# Fitting a minibinder to a MarR family regulator

The binder covers a mostly helical surface on a bacterial MarR family transcriptional regulator, where methionines, leucines and a valine lie beside several acidic side chains. The binder itself is a helical miniprotein of 86 residues.

Target sequence: MTKKRRLIYQINVARHAMMKYLDAGSRETLGVSATQLTALMALRENGGLLMSELAEVLMLDKSAVTGLAKRMIANELIVRVPSENDARASLLKVTAKGNEKIELGLKLLKGVNKQISEGFTEDELVIVSRFLEHLRSTFSND

Starting binder sequence: SSSREELAQEVTFFRLLAFAGDEDAAESLRRIAQRRVRDERELRELRRAHREARRASRSGDEELRRRALGRAAFVYARIISRAVRR

The predicted pose of the binder on its target:
Amino acid sequence: MTKKRRLIYQINVARHAMMKYLDAGSRETLGVSATQLTALMALRENGGLLMSELAEVLMLDKSAVTGLAKRMIANELIVRVPSENDARASLLKVTAKGNEKIELGLKLLKGVNKQISEGFTEDELVIVSRFLEHLRSTFSND
Amino acid sequence: SSSREELAQEVTFFRLLAFAGDEDAAESLRRIAQRRVRDERELRELRRAHREARRASRSGDEELRRRALGRAAFVYARIISRAVRR
């Protein structure tokens, strides 16, 4: 028996719960933040990046990315290698430990994707996806 | 500002999903990036990344598809970042 459909409330609660679960899983299970995981993935995909390139793709200013990189180096997730083109530039590369975190992160993401879809058919998920895109397009001004 | 931070979080989220093989997340990044393309070089980069991701998806090779989506998301995120740094 449904009196009223509280879609705004339902969307907010679901989004909050999912983002909280993902953030907690990344930090507590993997020992890395979502930003660090994204950095690791970007570095691996490109075979390494300059500090300025990493700042650009993470949309962080120079001081923020420098602090991030220092923490990741201290945790042995990445290493700094001097650039041949500029002695002041650092090329950041993923370590074996960093690669392990990427693989665990992929498993975490795949596990959540499976959990989200569990109990629903492909046709049902298509309808849900269409509804969510409607919300994005109707209320977004990106 | 708070709107820049929200966009950065959204871009980070879509990149993680795209890297894990989510084509819709990559498409979301592409739409955001396309609206913000500043010059012909960026448009060529965006179009090349999109074509490579589509080709990889048609190949039937899941690992190739996932890696191509990750590379495309990187290109799109870079375009978005450059647009908002002004």

The structures are predictions, and every change in binding comes from a computer model's assessment of them, with nothing measured.

At the outset, binder helix 1 runs across target L37, T38, M41 and M59. Helix 4 lies along target E45, E56 and V57, while helix 2 reaches target R136 and D142. Each mutant is made from the current lead, the best design so far, and compared with it. Mutations always refer to the binder.

## Helix 1 and the target's nonpolar side chains

Is F13L harmful or helpful to the complex? Neither; the prediction is roughly neutral. F13 in helix 1 rests against target M19, whereas the smaller leucine finds no lasting partner. That contact seems to contribute little, and the starting design remains the current lead.

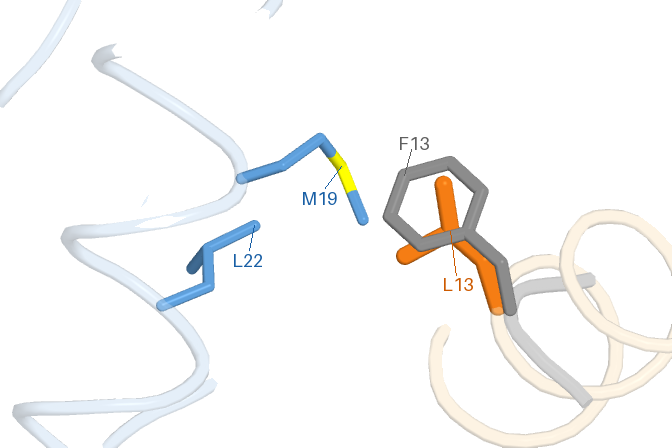
F13L near target M19 and L22, with the old side chain in gray, the new one in orange and target residues in blue. Throughout, dashed lines are the polar contacts of just the one model drawn; only those that persist from model to model count as bonds in the text.

Would you rate A20Y as positive, negative or null for affinity? Null, most likely, in the model. A20 touches target L109. Tyrosine keeps that contact, adds target M41, G105 and L106, and hydrogen-bonds to the backbone of target I102. However, binder F19 loses target L106, and binder R67 comes near the like-charged target R44. These changes may cancel, and A20 stays.

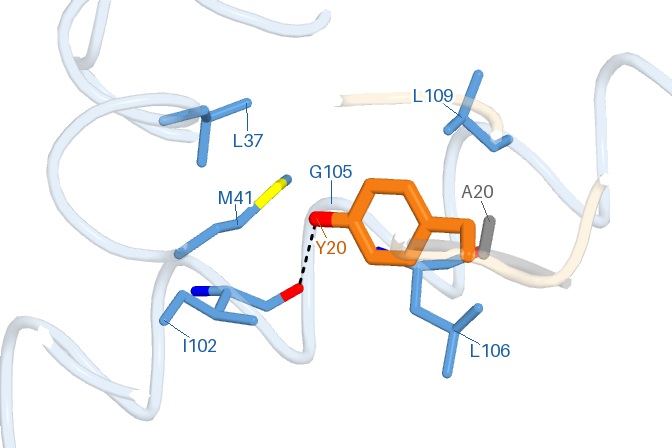
A20Y with target L37, M41, I102, G105, L106 and L109.

Is the F19Y+S28G mutant a stronger binder than the current lead? Yes, it is predicted to be stronger. F19 lies against target M41, E45, I102 and L106, while Y19 sits against target M41, A42 and E45. A ring with a polar tip may suit this border between nonpolar and acidic surface. Position 28 in helix 2 makes no stable contact in either form, but glycine could affect the helix, so the credit cannot be divided. Both mutations are carried forward.

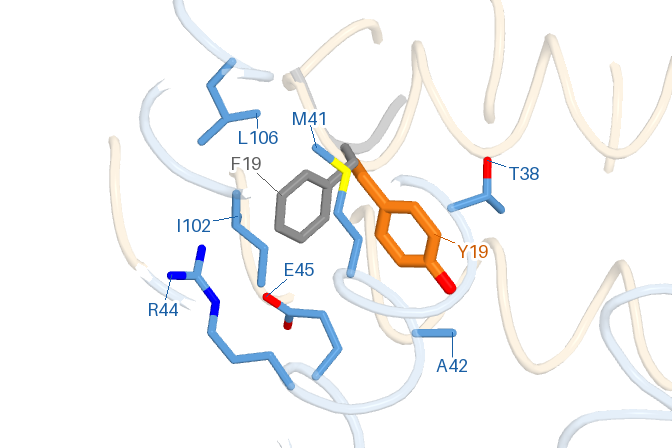
F19Y with nearby target residues, including M41, A42, E45, I102 and L106.

## Helices 4 and 1, from target E45 to M59

Does R71N+A77R give better affinity than the current lead? No, predicted affinity is far poorer. In helix 4, R71 only grazes target E45, and A77 grazes target V57. The mutant cannot be placed reliably on the target, so its contacts are unknown. Arginine may be too large for the space at 77, although asparagine at 71 could also contribute. Neither is kept.

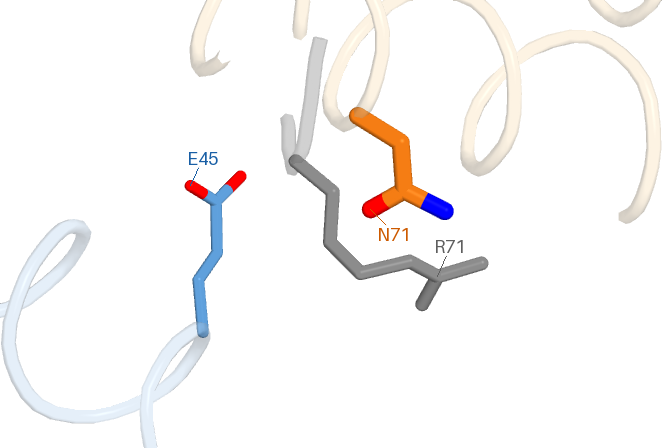
R71N beside target E45.

Does Q9F+S81N leave the binder holding the target better or worse? Far worse, by prediction. Q9 in helix 1 has no regular partner, but S81 in helix 4 nestles against target E56 and hydrogen-bonds to its backbone. No dependable bound structure emerges for the mutant. Asparagine may fail to reproduce serine's close fit, though the new phenylalanine cannot be cleared of blame. The pair is dropped.

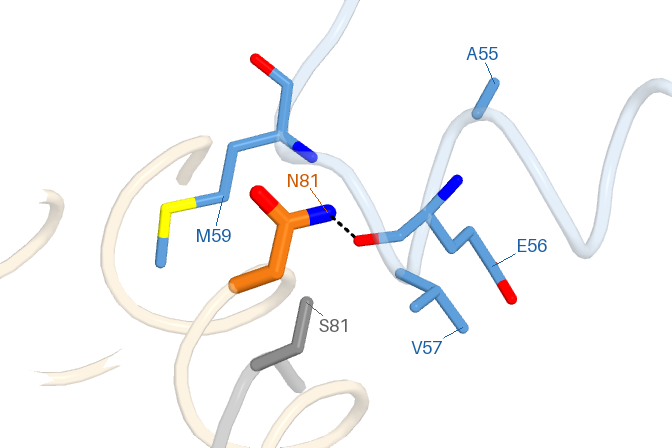
S81N with target A55, E56, V57 and M59.

Is V11W+L16S harmful or helpful to the complex? Very harmful, the model predicts. V11 meets target M59, and L16 covers target L37, T38 and M41. One mutation adds a bulky ring, and the other puts a small polar group against a largely nonpolar patch. Either could disturb helix 1, but the mutant's position is too uncertain to tell which. Both are discarded.

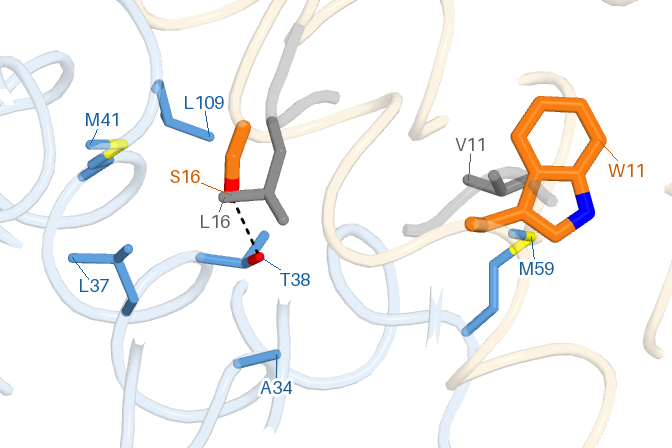
V11W+L16S with target residues including L37, T38, M41 and M59.

## Charged positions around the interface

Would you call R36Y positive, negative or null for affinity? Most likely null, as computed. R36 in helix 2 brushes target D142, and tyrosine makes no consistent contact. Binder R35 also stops packing against target D142, as does Y19 against target E45. These contacts appear dispensable here, and the current lead is unchanged.

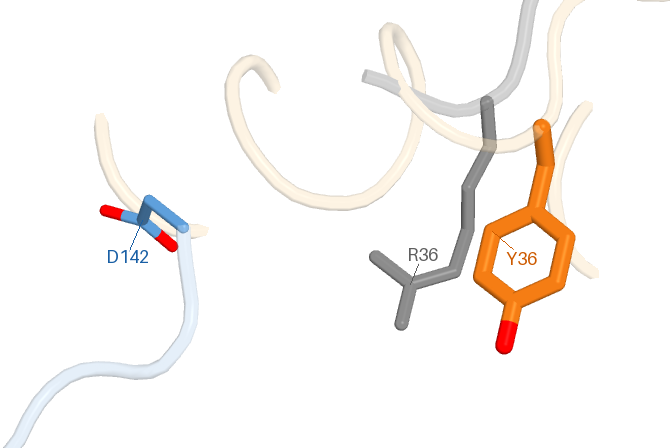
R36Y near target D142.

Is A20R+R82Y a stronger binder than the current lead? No, it is predicted to be far weaker. A20 faces target L109, while R82 in helix 4 lies against target E56 and forms a salt bridge with it. The mutant has no trustworthy docking position. Tyrosine fitted at 20 earlier, so bulk alone is an unlikely cause. A charge beside leucine, the loss of the salt bridge, or both could be responsible. The pair is set aside.

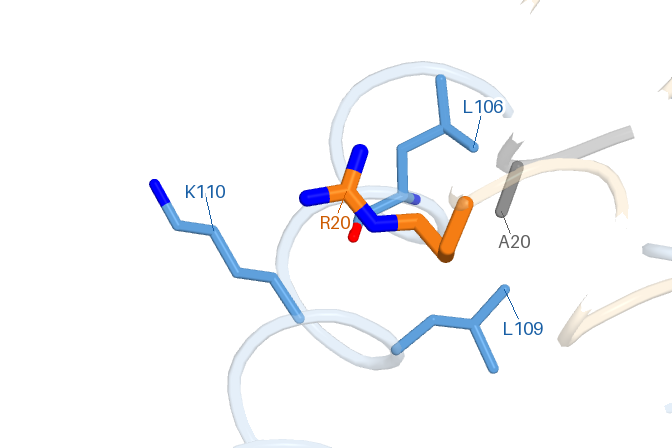
A20R with target L106, L109 and K110.

Does R67M give the binder better affinity? No, the modelled affinity is about equal. R67 in helix 4 leans on target E45, which methionine only skims, and binder Y19 loses its contact with that glutamate. A positive charge at 67 seems unnecessary, but removing it brings no gain, so R67 remains.

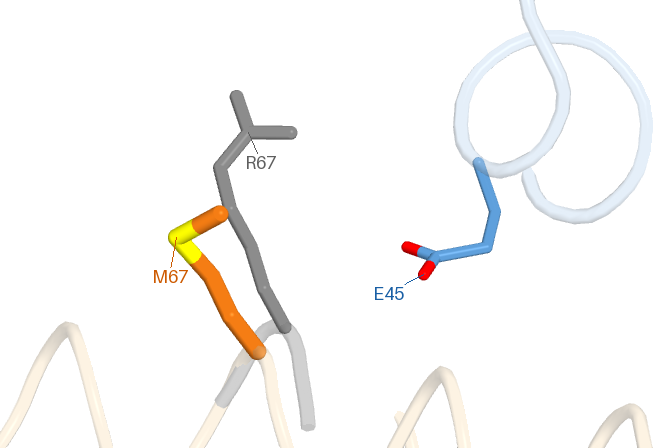
R67M beside target E45.

Does R31E+V84R leave binding better or worse? Neither; predicted binding looks about equal. Glutamate at 31 in helix 2 removes a like-charge pairing with target R136, but makes only slight contact with it, and binder R35 now approaches that arginine instead. R84 in helix 4 packs against target M59 as valine did, plausibly through the nonpolar part of its side chain. Binder L16 and L17 also gain target L109 and V112, respectively. The repulsion may simply have moved, and neither mutation is adopted.

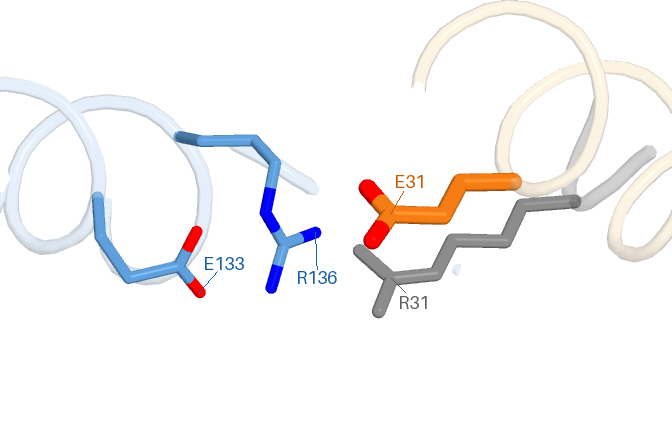
R31E with target E133 and R136.

## Helix 4 along the acidic edge

Is R71H+I79L harmful or helpful to the complex? Helpful, according to the prediction. Where R71 hardly reaches target E45, H71 packs against it and forms a hydrogen bond. The compact ring may present a donor at a better distance than the long, flexible arginine. Neither isoleucine nor leucine at 79 holds a target contact, yet the swap could alter the binder's own packing, so the gain belongs to the pair. This mutant becomes the current lead.

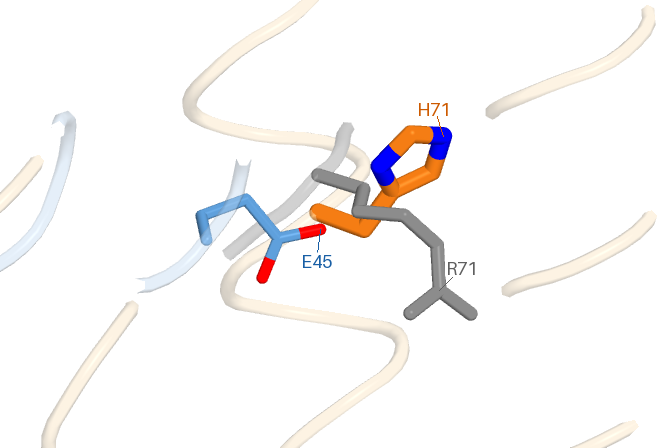
R71H beside target E45.

Is S81E+R85A positive, negative or null for affinity? Strongly negative, most likely, in the model. S81 hydrogen-bonds to the backbone of target E56, and R85 to that of target L60. Both bonds disappear. E81 still touches target E56 and reaches target M59, but places one acid beside another. A85 has no partner, and binder V84 loses target M59. The end of helix 4 probably depends on one or both backbone bonds, and the mutations are not kept.

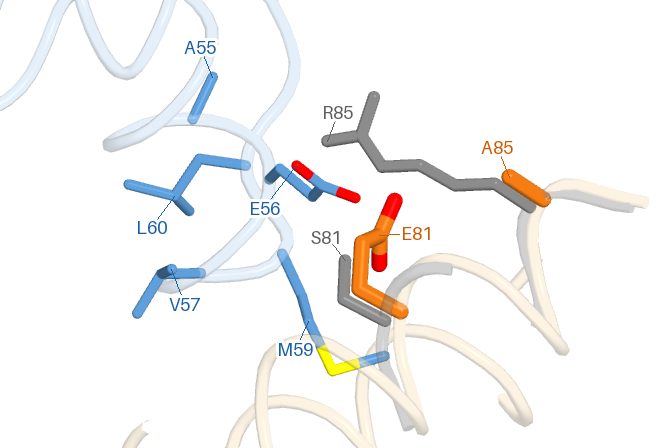
S81E+R85A with target A55, E56, V57, M59 and L60.

Is A77K a stronger binder than the current lead? No, it is expected to be far weaker. A77 makes only glancing contact with target V57, yet lysine alone leaves the model without a credible complex. Together with the earlier mutant containing A77R, this suggests that a long, positively charged side chain cannot be accommodated here. Even a lightly touching residue may matter by being small, and alanine stays.

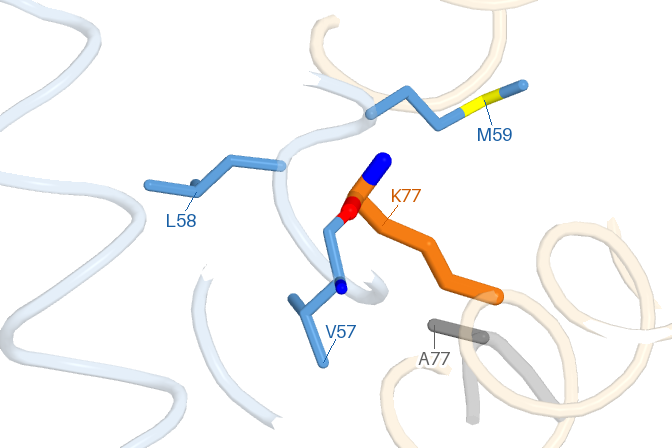
A77K with target V57, L58 and M59.

## Helix 1 across target M59, T38 and M41

Does V11A give better affinity than the current lead? No, the computed affinity is much poorer. Alanine loses valine's contact with target M59, and binder L7 and A8 lose that methionine too. Binder T12 trades target T38 for A34, F13 also meets target A34, and Y19 picks up target T38. The helix appears to shift, suggesting that valine's branched side chain holds it in register. V11 is retained.

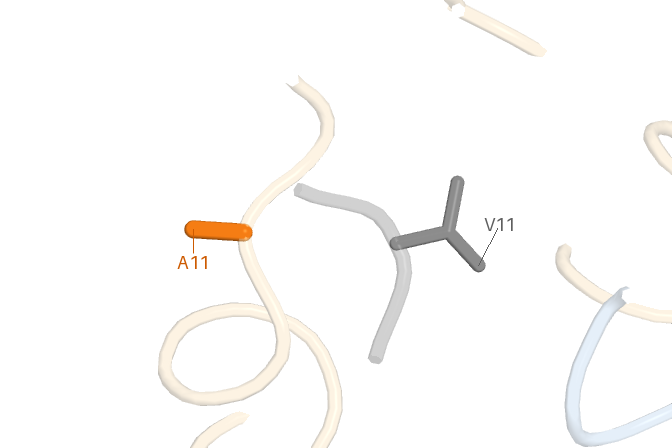
V11A, with the old binder laid onto the new pose and no target residue close enough to draw.

Does Y19E+R35P leave binding better or worse? Much worse, the model predicts. Y19 lies on target M41, while R35 lightly touches target N141 and D142. The mutant's placement is unresolved. Glutamate removes an aromatic surface and brings negative charge near target E45, and proline may disrupt helix 2. Either would be a plausible cause, and the current lead stands.

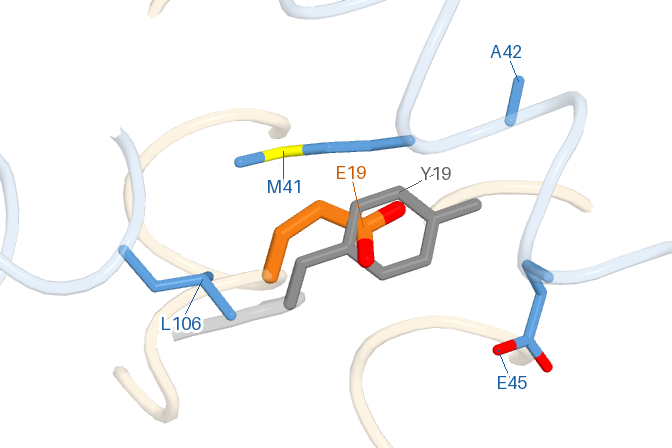
Y19E with target M41, A42, E45 and L106.

Is L7Y harmful or helpful to the complex? It is predicted to be harmful. Tyrosine packs against target M59 just as leucine does, but binder R85 loses its hydrogen bond to the backbone of target L60. The larger ring may disturb the region where helices 1 and 4 meet this target loop. Leucine stays.

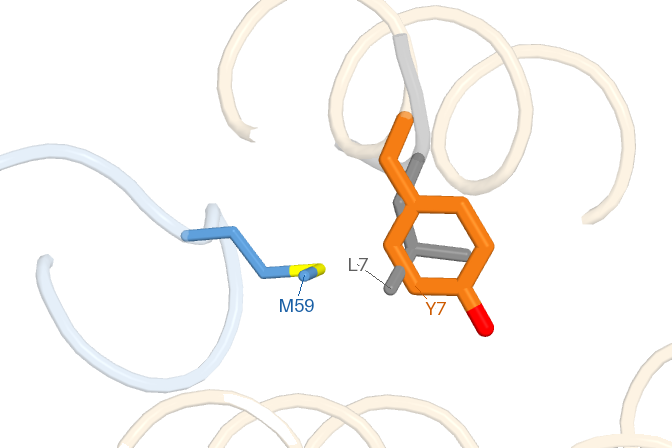
L7Y beside target M59.

Would you rate R15L as positive, negative or null for affinity? Strongly positive, most likely, going by the prediction. R15 packs against target T38 and hydrogen-bonds to the backbone of target V57. Leucine keeps the packing and gives up the bond. Binder Y19 gains target A42, while A20 loses target L109. The contacts alone do not explain so large a gain, but partly burying arginine's charge may have cost more than its hydrogen bond repaid. R15L joins the current lead.

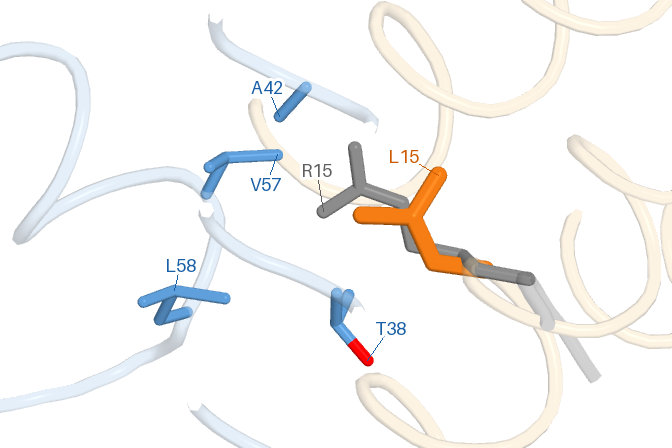
R15L with target T38, A42, V57 and L58.

Is L16A+A77S a stronger binder than the current lead? No, the two are predicted to be equivalent. L16 touches target L37, T38 and L109, of which alanine keeps only T38. Possibly in compensation, binder L17 takes up target L109, F13 reaches target L22, and R31 meets target D142. S77 skims target E56 and V57 as alanine did, consistent with a site that accepts small residues. Neither mutation is carried forward.

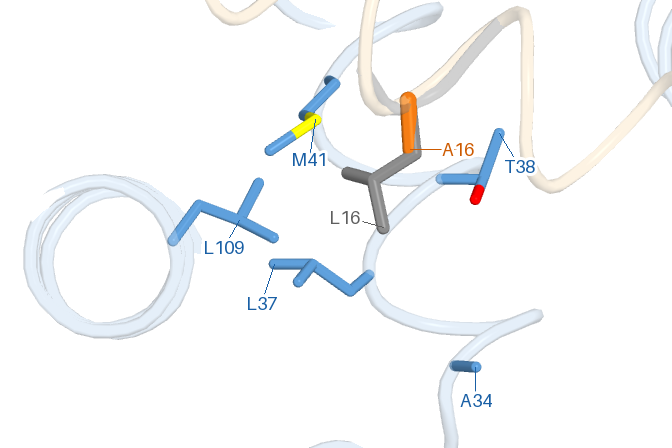
L16A with target A34, L37, T38, M41 and L109.

Does L7Q+L16M give the binder better affinity? No, expected affinity is about the same. Glutamine at 7 retains only a faint contact with target M59. Methionine at 16 preserves leucine's contacts with target L37, T38 and L109 and adds target M41. A small loss may offset a small gain, or both positions may simply tolerate these side chains. The current lead is kept.

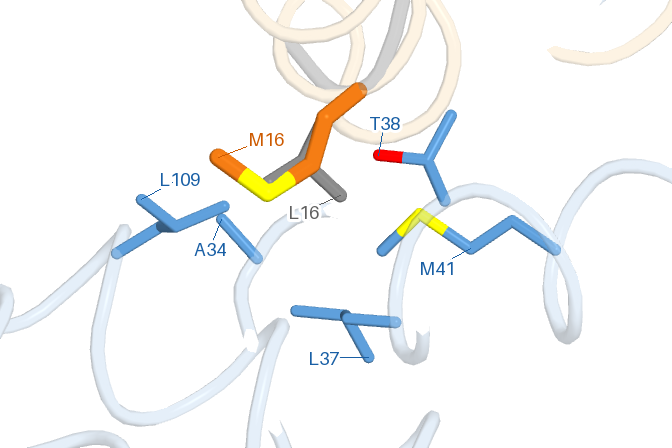
L16M with target A34, L37, T38, M41 and L109.

## The assembled interface

The best design carries R15L+F19Y+S28G+R71H+I79L. It is predicted to bind far better than the starting design, and its interface is modelled with confidence.

Final binder sequence: SSSREELAQEVTFFLLLAYAGDEDAAEGLRRIAQRRVRDERELRELRRAHREARRASRSGDEELRRRALGHAAFVYARLISRAVRR

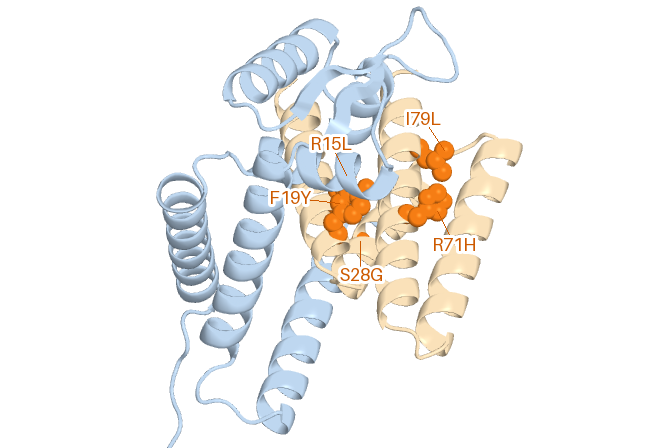
The final complex, with the target in pale blue, the binder in pale orange and side chains that differ from the start as orange spheres.

## What this target wants from a binder

The predictions favor a largely nonpolar face on helix 1. The clearest lessons are valine at 11 against target M59 and leucine in place of arginine at 15 against target T38. Position 19 appears to suit an aromatic ring over target M41, A42 and E45, with tyrosine favored in combination with G28. Position 16 is more forgiving, accepting alanine or methionine in paired mutants.

On helix 4, the modelled interface uses F74 against target N46, L49 and V57, and favors a small residue at 77. S81 and R85 supply hydrogen bonds to the backbone of target E56 and L60, and R82 forms a salt bridge with target E56, though none of these was changed alone. H71 with L79 is also favored, although the histidine's bond to target E45 is not a steady feature of the final model.

The predictions argue against alanine at 11, tyrosine at 7 and long basic side chains at 77. They also suggest caution with acids at 19 or 81, near the target's glutamates, and with proline in helix 2. Extra contacts at 20 and charge changes at 31, 36 and 67 bring no predicted gain in the mutants tried, so the fit around target T38, V57 and M59 deserves attention first.